# Mutating a nanobody against a DUF3343 protein

The target is a DUF3343 domain-containing protein from Proteinivorax.

Target sequence: MKKKLLITFPTTYDSIKAEEVLKQHDVSLRVRPVPREISSDCGLAIQCELDIEEQALRFLKENEVEVEGIHYI

Starting nanobody, numbered sequentially rather than by an antibody scheme: QVQLVESGGGLVQPRGSLRLSCAASGFTYFIARMSWYRQAPGKEREMVSTIYWFTGRKNYSDSVKGRFTISRDNAKNTVYLHMNSLKPEDTAVYYCNAKIGNENPWGQGTQVTVSS

A model of the two together, with the target as the first chain:
Amino acid sequence: MKKKLLITFPTTYDSIKAEEVLKQHDVSLRVRPVPREISSDCGLAIQCELDIEEQALRFLKENEVEVEGIHYI
Amino acid sequence: QVQLVESGGGLVQPRGSLRLSCAASGFTYFIARMSWYRQAPGKEREMVSTIYWFTGRKNYSDSVKGRFTISRDNAKNTVYLHMNSLKPEDTAVYYCNAKIGNENPWGQGTQVTVSS
Repeated sequence: MKKKLLITFPTTYDSIKAEEVLKQHDVSLRVRPVPREISSDCGLAIQCELDIEEQALRFLKENEVEVEGIHYI
Repeated sequence: QVQLVESGGGLVQPRGSLRLSCAASGFTYFIARMSWYRQAPGKEREMVSTIYWFTGRKNYSDSVKGRFTISRDNAKNTVYLHMNSLKPEDTAVYYCNAKIGNENPWGQGTQVTVSS
């Protein structure tokens, strides 16, 4: 099965900015709650295709969006 | 097992300088951030500075802004705290803390004493 990329963020602001930045670069994504097995805290994560990982992270870094975790699900 | 090892504490004169190090090991997960906290006798532990690993975003408490600088060496998974213009009120045990995957490990602490 092809795994998906899940990106988590330290703040809600970072997650909202991440969605904006990635959509502006035409990255297909799904915003979803952070799975409980990853964090017991409430929060939003971004799910996208694994093959876009390098580009997605580059776009986030260039736009000063902070990332808390990178998971493969 | 994730392990944080602090070093660099000691006795220093007022207005002196000191560099603390904290090296992280024993993990394969993403480092989200590393932080310095301190606790003086009879006081609550307080945040001193944080560096986020992905962008290098840095935060400082008001009490140390302009005097302390946090930095990192990504290749060594190590964070540094450069402390300048030290004051007696900076005397405390300094603790390293990190968020690595789902873990929030702490180091053992290193004593910094600024003589009056």

All structures and outcomes here are computed predictions of the interface, and none has been checked by experiment.

## 1. T55Y

T55Y, in the binder's CDR2, is superior to the starting design by the score and becomes the running best. The threonine lay against target E64 and E66, hydrogen bonding to E66 through both side chain and backbone. Tyrosine keeps the packing and the backbone bond but gives up the side-chain bond.

Binder G56 and R57 gain backbone hydrogen bonds to target E66, while binder F30 loses touch with target V67. The benefit may come from how the loop settles around E66 more than from the ring itself.

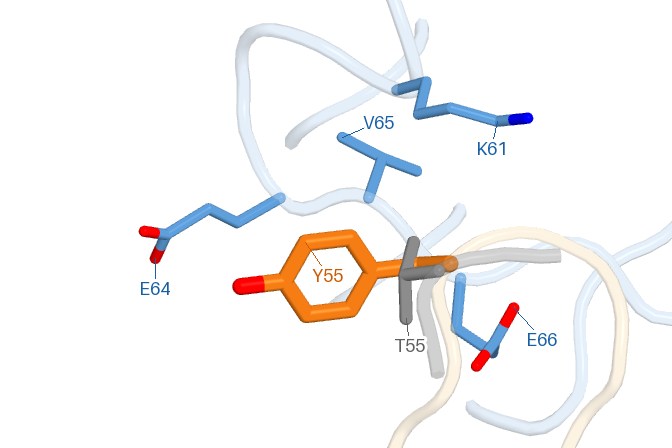
T55Y beside target K61, E64, V65 and E66, with the old side chain gray, the new one orange and target residues blue. In every panel, a dashed line is a polar contact in that particular model; some don't hold up in repeat predictions, and the text doesn't count them.

## 2. Y52D

With Y52D in CDR2, the design is far inferior to the running best by the score. The tyrosine rested against target P10 and E66, and the variant cannot be placed reliably on the target. Aspartate removes a broad ring and brings negative charge near a glutamate, either of which could be responsible.

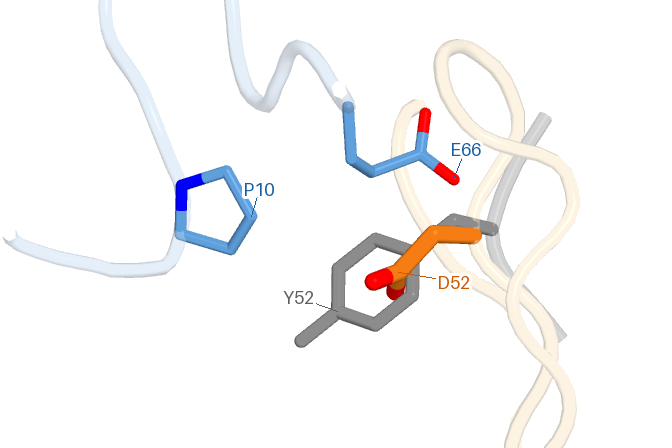
Y52D, overlaid on the earlier design's pose, near target P10 and E66.

## 3. G56D

The CDR2 mutation G56D scores as greatly inferior. Glycine's backbone was hydrogen bonded to target E66, and no dependable binding arrangement is predicted after the change. Aspartate may repel E66, or the loop may need a backbone shape that glycine adopts more easily than other residues.

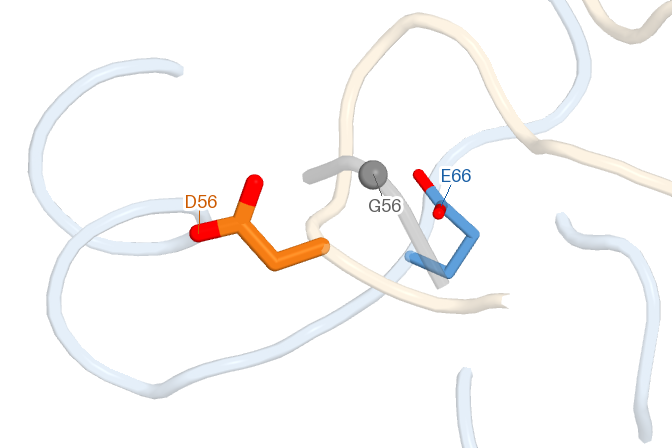
G56D next to target E66, laid onto the earlier design's pose.

## 4. F54R/Y55W

Changing adjacent CDR2 residues with F54R/Y55W gives a design inferior by the score. F54 contacted L57, L60 and K61 on a target helix, plus target E66 and V67. Arginine leaves the helix, lying against target V67 and I70 with a backbone hydrogen bond to E66. W55 touches target K61 and E66, keeps the backbone bond to E66 and bonds to the backbone of V65, but no longer contacts E64.

The whole binder shifts. Its Y52 reaches target T11, its K99 forms a salt bridge with target D41, and its N102 meets target S39. Meanwhile, binder F30, R57 and K99 lose their packing against target I70, E66 and E68, respectively. The new contacts plausibly fail to repay the loss of hydrophobic packing, though the two mutations cannot be judged separately.

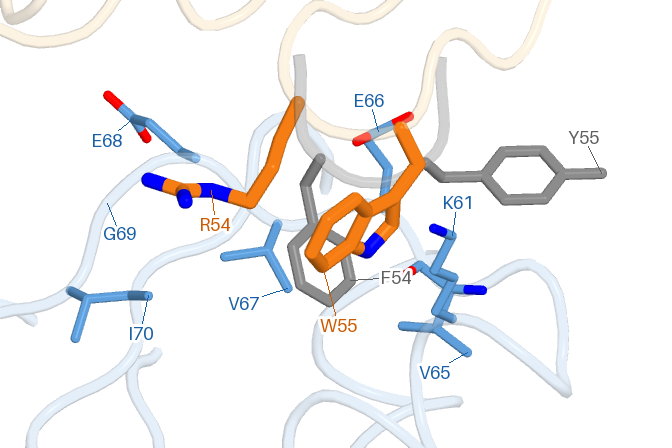
F54R/Y55W with target K61 and the stretch from V65 to I70.

## 5. R33K/F54L

R33K/F54L, spanning CDR1 and CDR2, is superior by the score, and both mutations join T55Y in the running best. R33 had no consistent partner on the target, whereas K33 lies against target E68 and forms a salt bridge with it. L54 retains the contacts with target L57, L60, K61 and V67, dropping only the packing against E66.

CDR1 also rearranges. Binder Y29 meets target Y72, binder F30 trades target E68 and G69 for L57, and binder A32 moves from target E68 to G69. The new charge pair and a compact hydrophobic side chain against the helix could both help, but neither is tested alone.

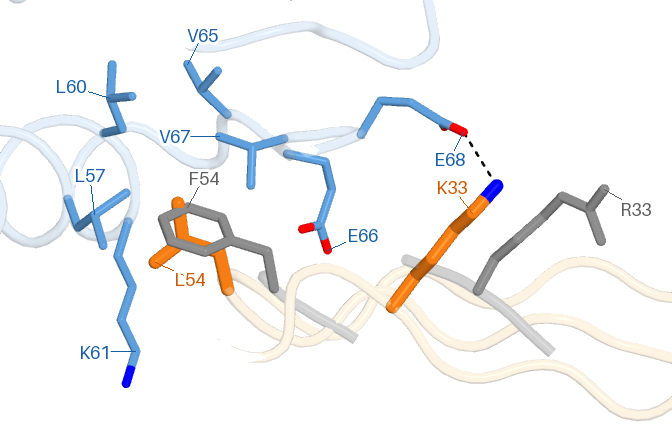
R33K/F54L among target L57, L60, K61, E66, V67 and E68.

## 6. Y52T/R57I

By the score, the CDR2 pair Y52T/R57I is far inferior to the new running best. There, Y52 contacts target P10, E66 and E68 and hydrogen bonds to E68. Binder R57 forms a salt bridge with target D14 and holds target E66 through packing and a backbone bond.

The variant has no trustworthy predicted placement. Threonine probably lacks the tyrosine's reach, and isoleucine cannot form a salt bridge, so either loss could matter.

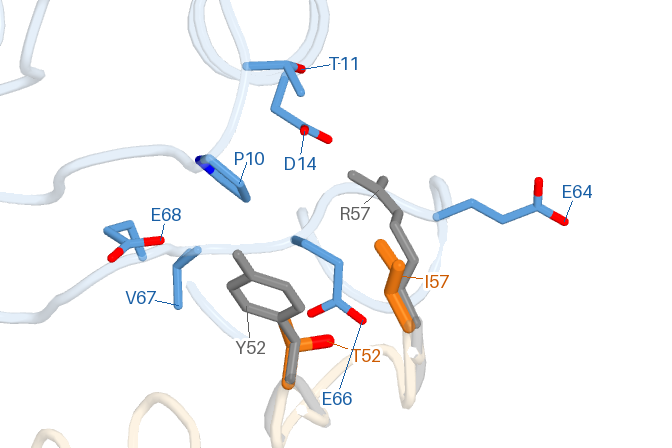
Y52T/R57I on the earlier design's pose, with target P10, D14, E66 and E68.

## 7. Y29L/F30L/Y52H

Replacing aromatic residues in CDR1 and CDR2 with Y29L/F30L/Y52H leaves the design much inferior by the score. Y29 had touched target Y72, F30 had covered target L57, V67 and I70, and Y52 had spanned target P10, E66 and E68. The prediction no longer settles on a complex. Smaller side chains may leave these surfaces poorly covered, but the blame cannot be divided among them.

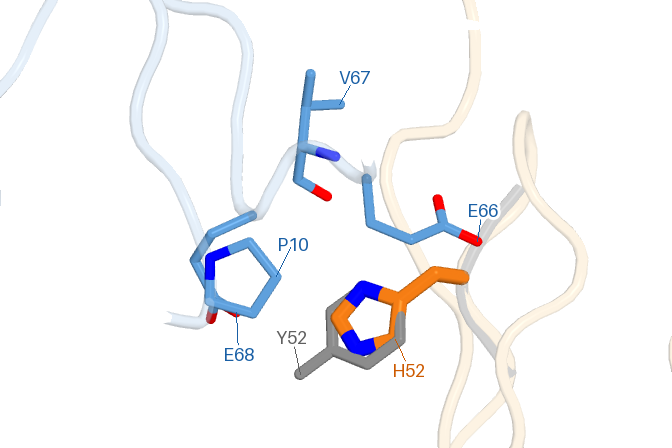
Y52H superimposed on the earlier design's pose beside target P10, E66, V67 and E68.

## 8. Y29S/Y55T/G101F

Y29S/Y55T/G101F alters every CDR and is far inferior by the score. In the running best, Y29 meets target Y72, while Y55 lies against target E64 and E66 and hydrogen bonds to both. G101, in CDR3, only grazes target I70, H71 and Y72.

No reliable complex emerges. Phenylalanine might crowd the target strand where glycine fitted, although this design cannot separate that effect from the other changes.

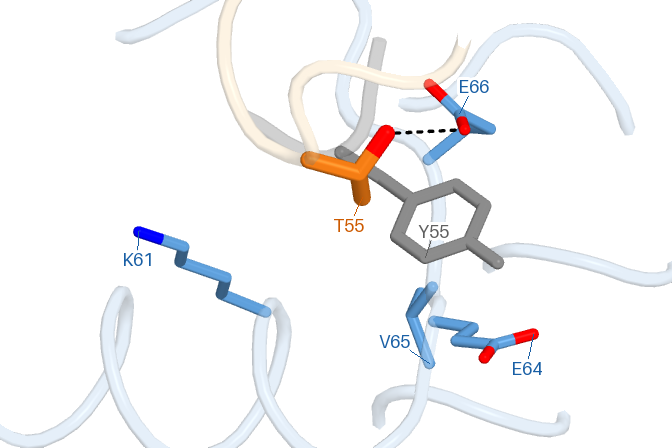
Y55T near target K61, E64, V65 and E66.

## 9. Y52L

On its own, Y52L is inferior by the score. Leucine still touches target P10, E66 and E68, but has no hydroxyl to bond with E68. Binder K33 also loses its packing against target E68, and binder Y55 loses its hydrogen bond to target E64. Hydrophobic bulk at position 52 seems enough to keep the binder in place, yet not enough to preserve the surrounding polar contacts.

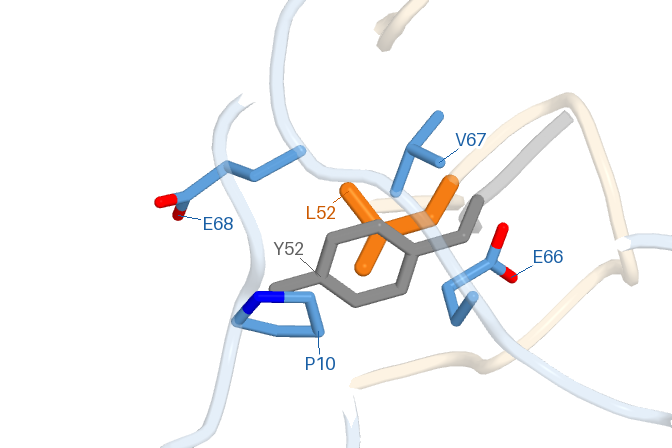
Y52L against target P10, E66, V67 and E68.

## 10. L54V

Shortening a CDR2 side chain with L54V makes the design greatly inferior by the score. Leucine reached target L57, L60, K61 and V67, while the valine variant finds no convincing position. Valine is also hydrophobic, but it is a carbon shorter and branches next to the backbone. This single mutation suggests that the patch demands reach and shape as well as nonpolar character.

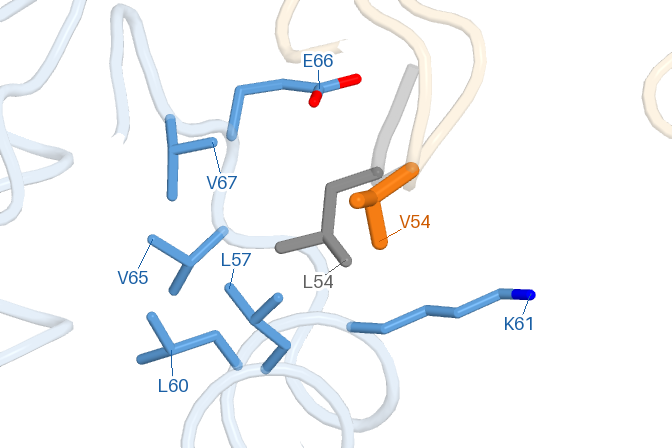
L54V placed on the earlier design's pose, facing target L57, L60, K61 and V67.

## 11. L54V/Y55T/K99R

The score puts L54V/Y55T/K99R, in CDR2 and CDR3, as far inferior to the running best. L54 sat against the target helix, Y55 against target E64 and E66, and K99 against target G69 and H71. The new complex is too uncertain to interpret. Because L54V alone already causes a large drop, this design says little about the other two mutations.

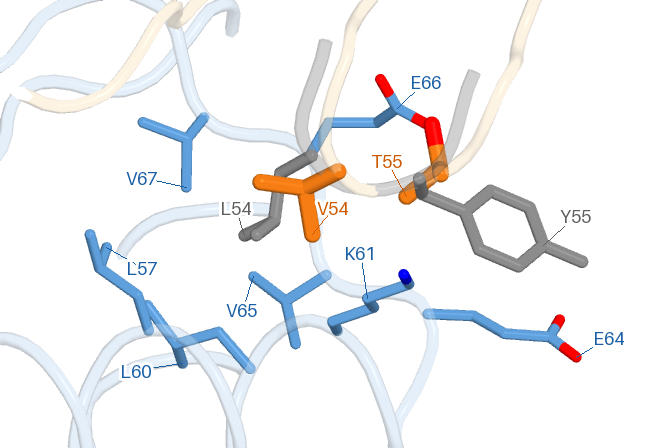
L54V/Y55T with target L57, L60, K61, E64, E66 and V67.

## 12. L54K/N102H

L54K/N102H, again in CDR2 and CDR3, proves much inferior by the score. L54 occupied the patch around target L57, L60 and V67, and N102 hydrogen bonded to the backbone of target Y72. The variant cannot be docked with confidence. Lysine would put a positive charge on a largely nonpolar surface beside target K61, a likely penalty, though the histidine may contribute too.

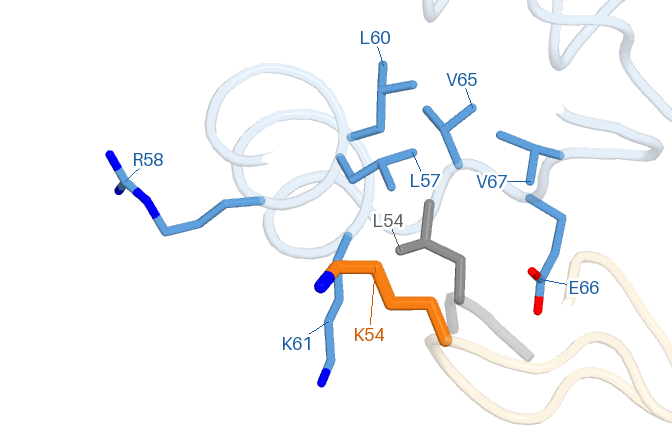
L54K overlaid on the earlier design's pose near target L57, R58, L60, K61 and V67.

## 13. Y55T/N102G/E103L

Combining CDR2 and CDR3 changes as Y55T/N102G/E103L yields a design far inferior by the score. Y55 bonded to target E64 and E66, and N102 to the backbone of target Y72, while E103 had no lasting target contact. The binder's placement becomes uncertain. Glycine removes the asparagine's amide and may loosen CDR3, but the contacts do not identify a single cause.

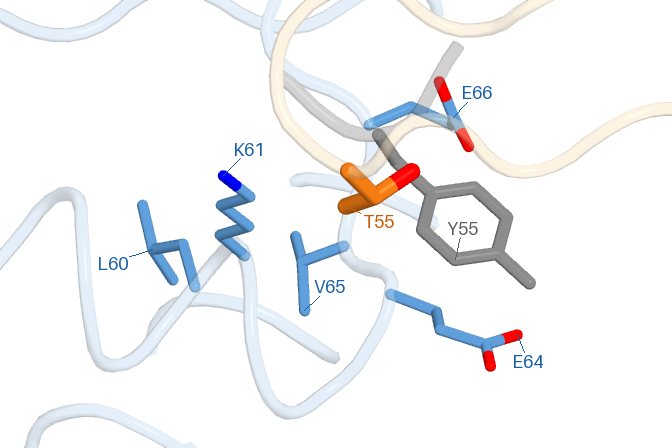
Y55T alongside target L60, K61, E64, V65 and E66.

## 14. K99L/G101S/N102D

The CDR3 mutations K99L/G101S/N102D are inferior by a wide margin in the score. K99 rested on target G69 and H71, whereas leucine only brushes E68 and G69. Serine at 101 stays as marginal as glycine was. D102 loses the hydrogen bond to the backbone of target Y72 and merely skims I70 and H71.

In CDR1, Y29 and A32 lose their contacts with target Y72 and G69, respectively. Together, the mutations appear to loosen the modelled hold of both loops on this target strand.

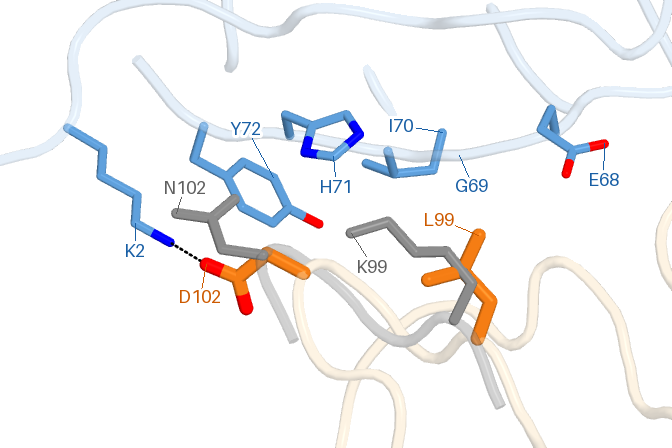
K99L/N102D with target K2 and the strand from E68 to Y72.

## 15. Y29D/F30I/L54D

With Y29D/F30I/L54D in CDR1 and CDR2, the design is greatly inferior by the score. Y29 contacted target Y72, while F30 and L54 shared target L57 and V67. No credible placement is predicted for the variant. Aspartate at 54 is both short and charged, so it probably suits this hydrophobic patch poorly, although the CDR1 changes may add to the loss.

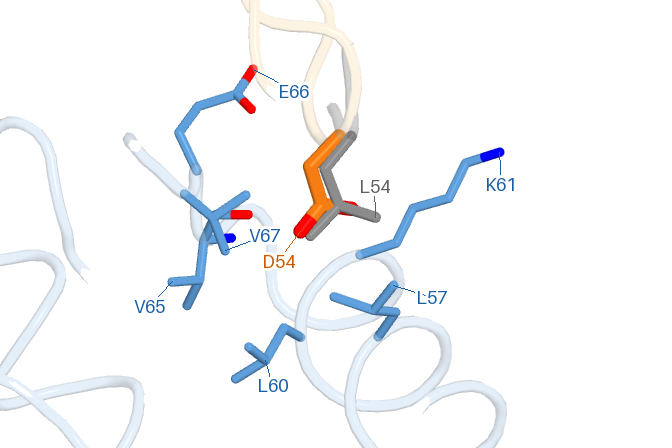
L54D on the earlier design's pose beside target L57, L60, K61 and V67.

## 16. F30I/L54G/G56H

F30I/L54G/G56H, in the same two loops, comes out far inferior by the score. F30 and L54 covered the hydrophobic surface around target L57 and V67, and G56 made a backbone bond to target E66. The prediction leaves the new contacts unresolved. Removing the side chain at 54 could be enough, given the effect of valine there, and histidine at 56 may also strain the loop.

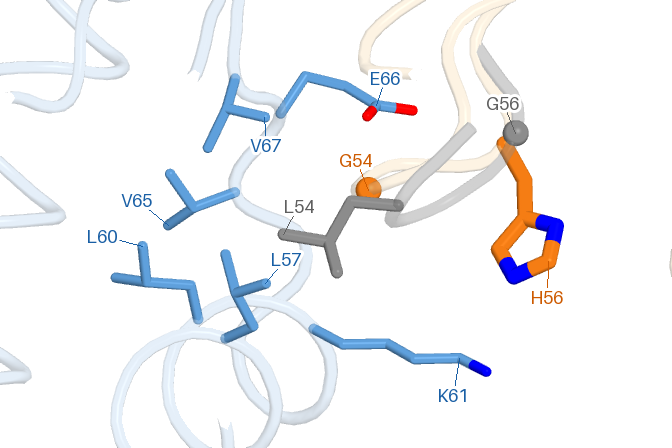
L54G/G56H laid onto the earlier design's pose, with target L57, L60, K61, E66 and V67.

## 17. Y29S/Y55T/K58T

Y29S/Y55T/K58T, in CDR1 and CDR2, is superior by the score and becomes the running best, retaining R33K/F54L. S29 only grazes target Y72, where tyrosine had packed. Position 55 returns to its original threonine, which keeps the packing against target E64 and E66 and the backbone bond to E66, while the side-chain hydrogen bond switches from E64 to E66. Neither lysine nor threonine at binder position 58 contacts the target consistently.

These contacts do not explain the gain. Design 8 shared Y29S/Y55T but carried G101F instead of K58T, so the contrast points to harm from G101F, help from K58T, or both.

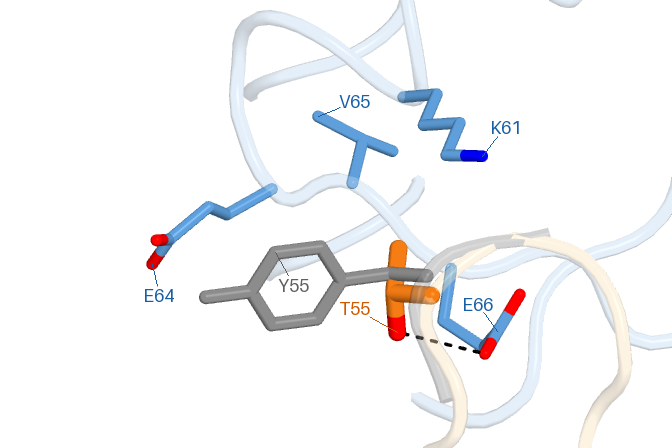
Y55T with target K61, E64, V65 and E66 around it.

## 18. Y52F

Y52F, which removes only a hydroxyl from CDR2, is far inferior to the running best by the score. Phenylalanine still lies against target P10 and E66, but loses both the hydrogen bond and the packing with target E68. This isolated change suggests that the hydroxyl's link to E68 is an important part of the predicted interface.

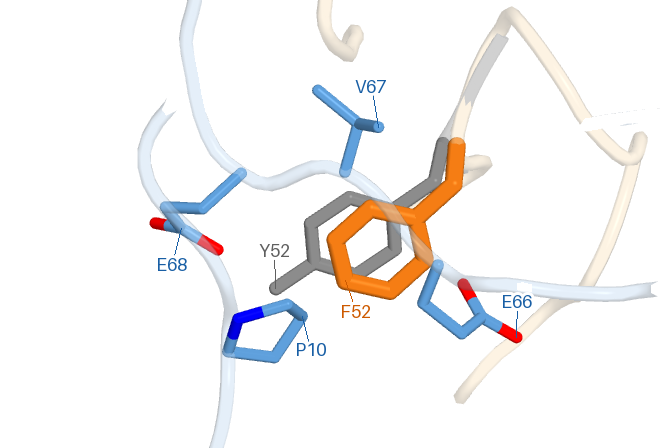
Y52F beside target P10, E66, V67 and E68.

## The overall best design

Design 17 is the best overall, far superior to the start by the score and with a confidently predicted interface. Its net mutations are Y29S/R33K/F54L/K58T, since T55Y is carried forward for a time and then reversed.

Final sequence: QVQLVESGGGLVQPRGSLRLSCAASGFTSFIAKMSWYRQAPGKEREMVSTIYWLTGRTNYSDSVKGRFTISRDNAKNTVYLHMNSLKPEDTAVYYCNAKIGNENPWGQGTQVTVSS

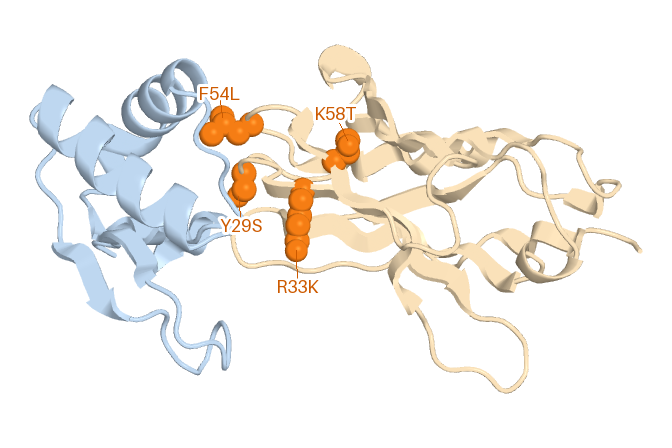
The whole final complex, with the target pale blue, the binder pale orange and the side chains that differ from the start as orange spheres.

## What this target wants from a binder

The predictions favor hydrophobic cover where the target's helix meets its neighboring loop and strand. Binder L54 sits against target L57, L60, K61 and V67, and binder F30 against target L57 and I70. Position 54 accommodates leucine or phenylalanine. Valine alone is very costly, and every design with a charged residue or glycine there is inferior, though each also carries other mutations.

They also favor specific partners for the target's acidic residues. Target E68 takes a hydrogen bond from binder Y52 and a salt bridge from binder K33, and target D14 pairs with binder R57. Target E66 is held by hydrogen bonds from the CDR2 backbone, with either threonine or tyrosine acceptable at position 55. Along the target strand, binder A32 and K99 meet G69, K99 also touches H71, and binder N102 bonds to the backbone of Y72. An aromatic residue at binder position 29 appears dispensable.

The predictions argue against replacing binder Y52, even with phenylalanine, against shortening or charging position 54, and against aspartate at 52 or 56 near target E66. With less certainty, because the mutations come in groups, they favor keeping binder F30, R57, K99, G101 and N102.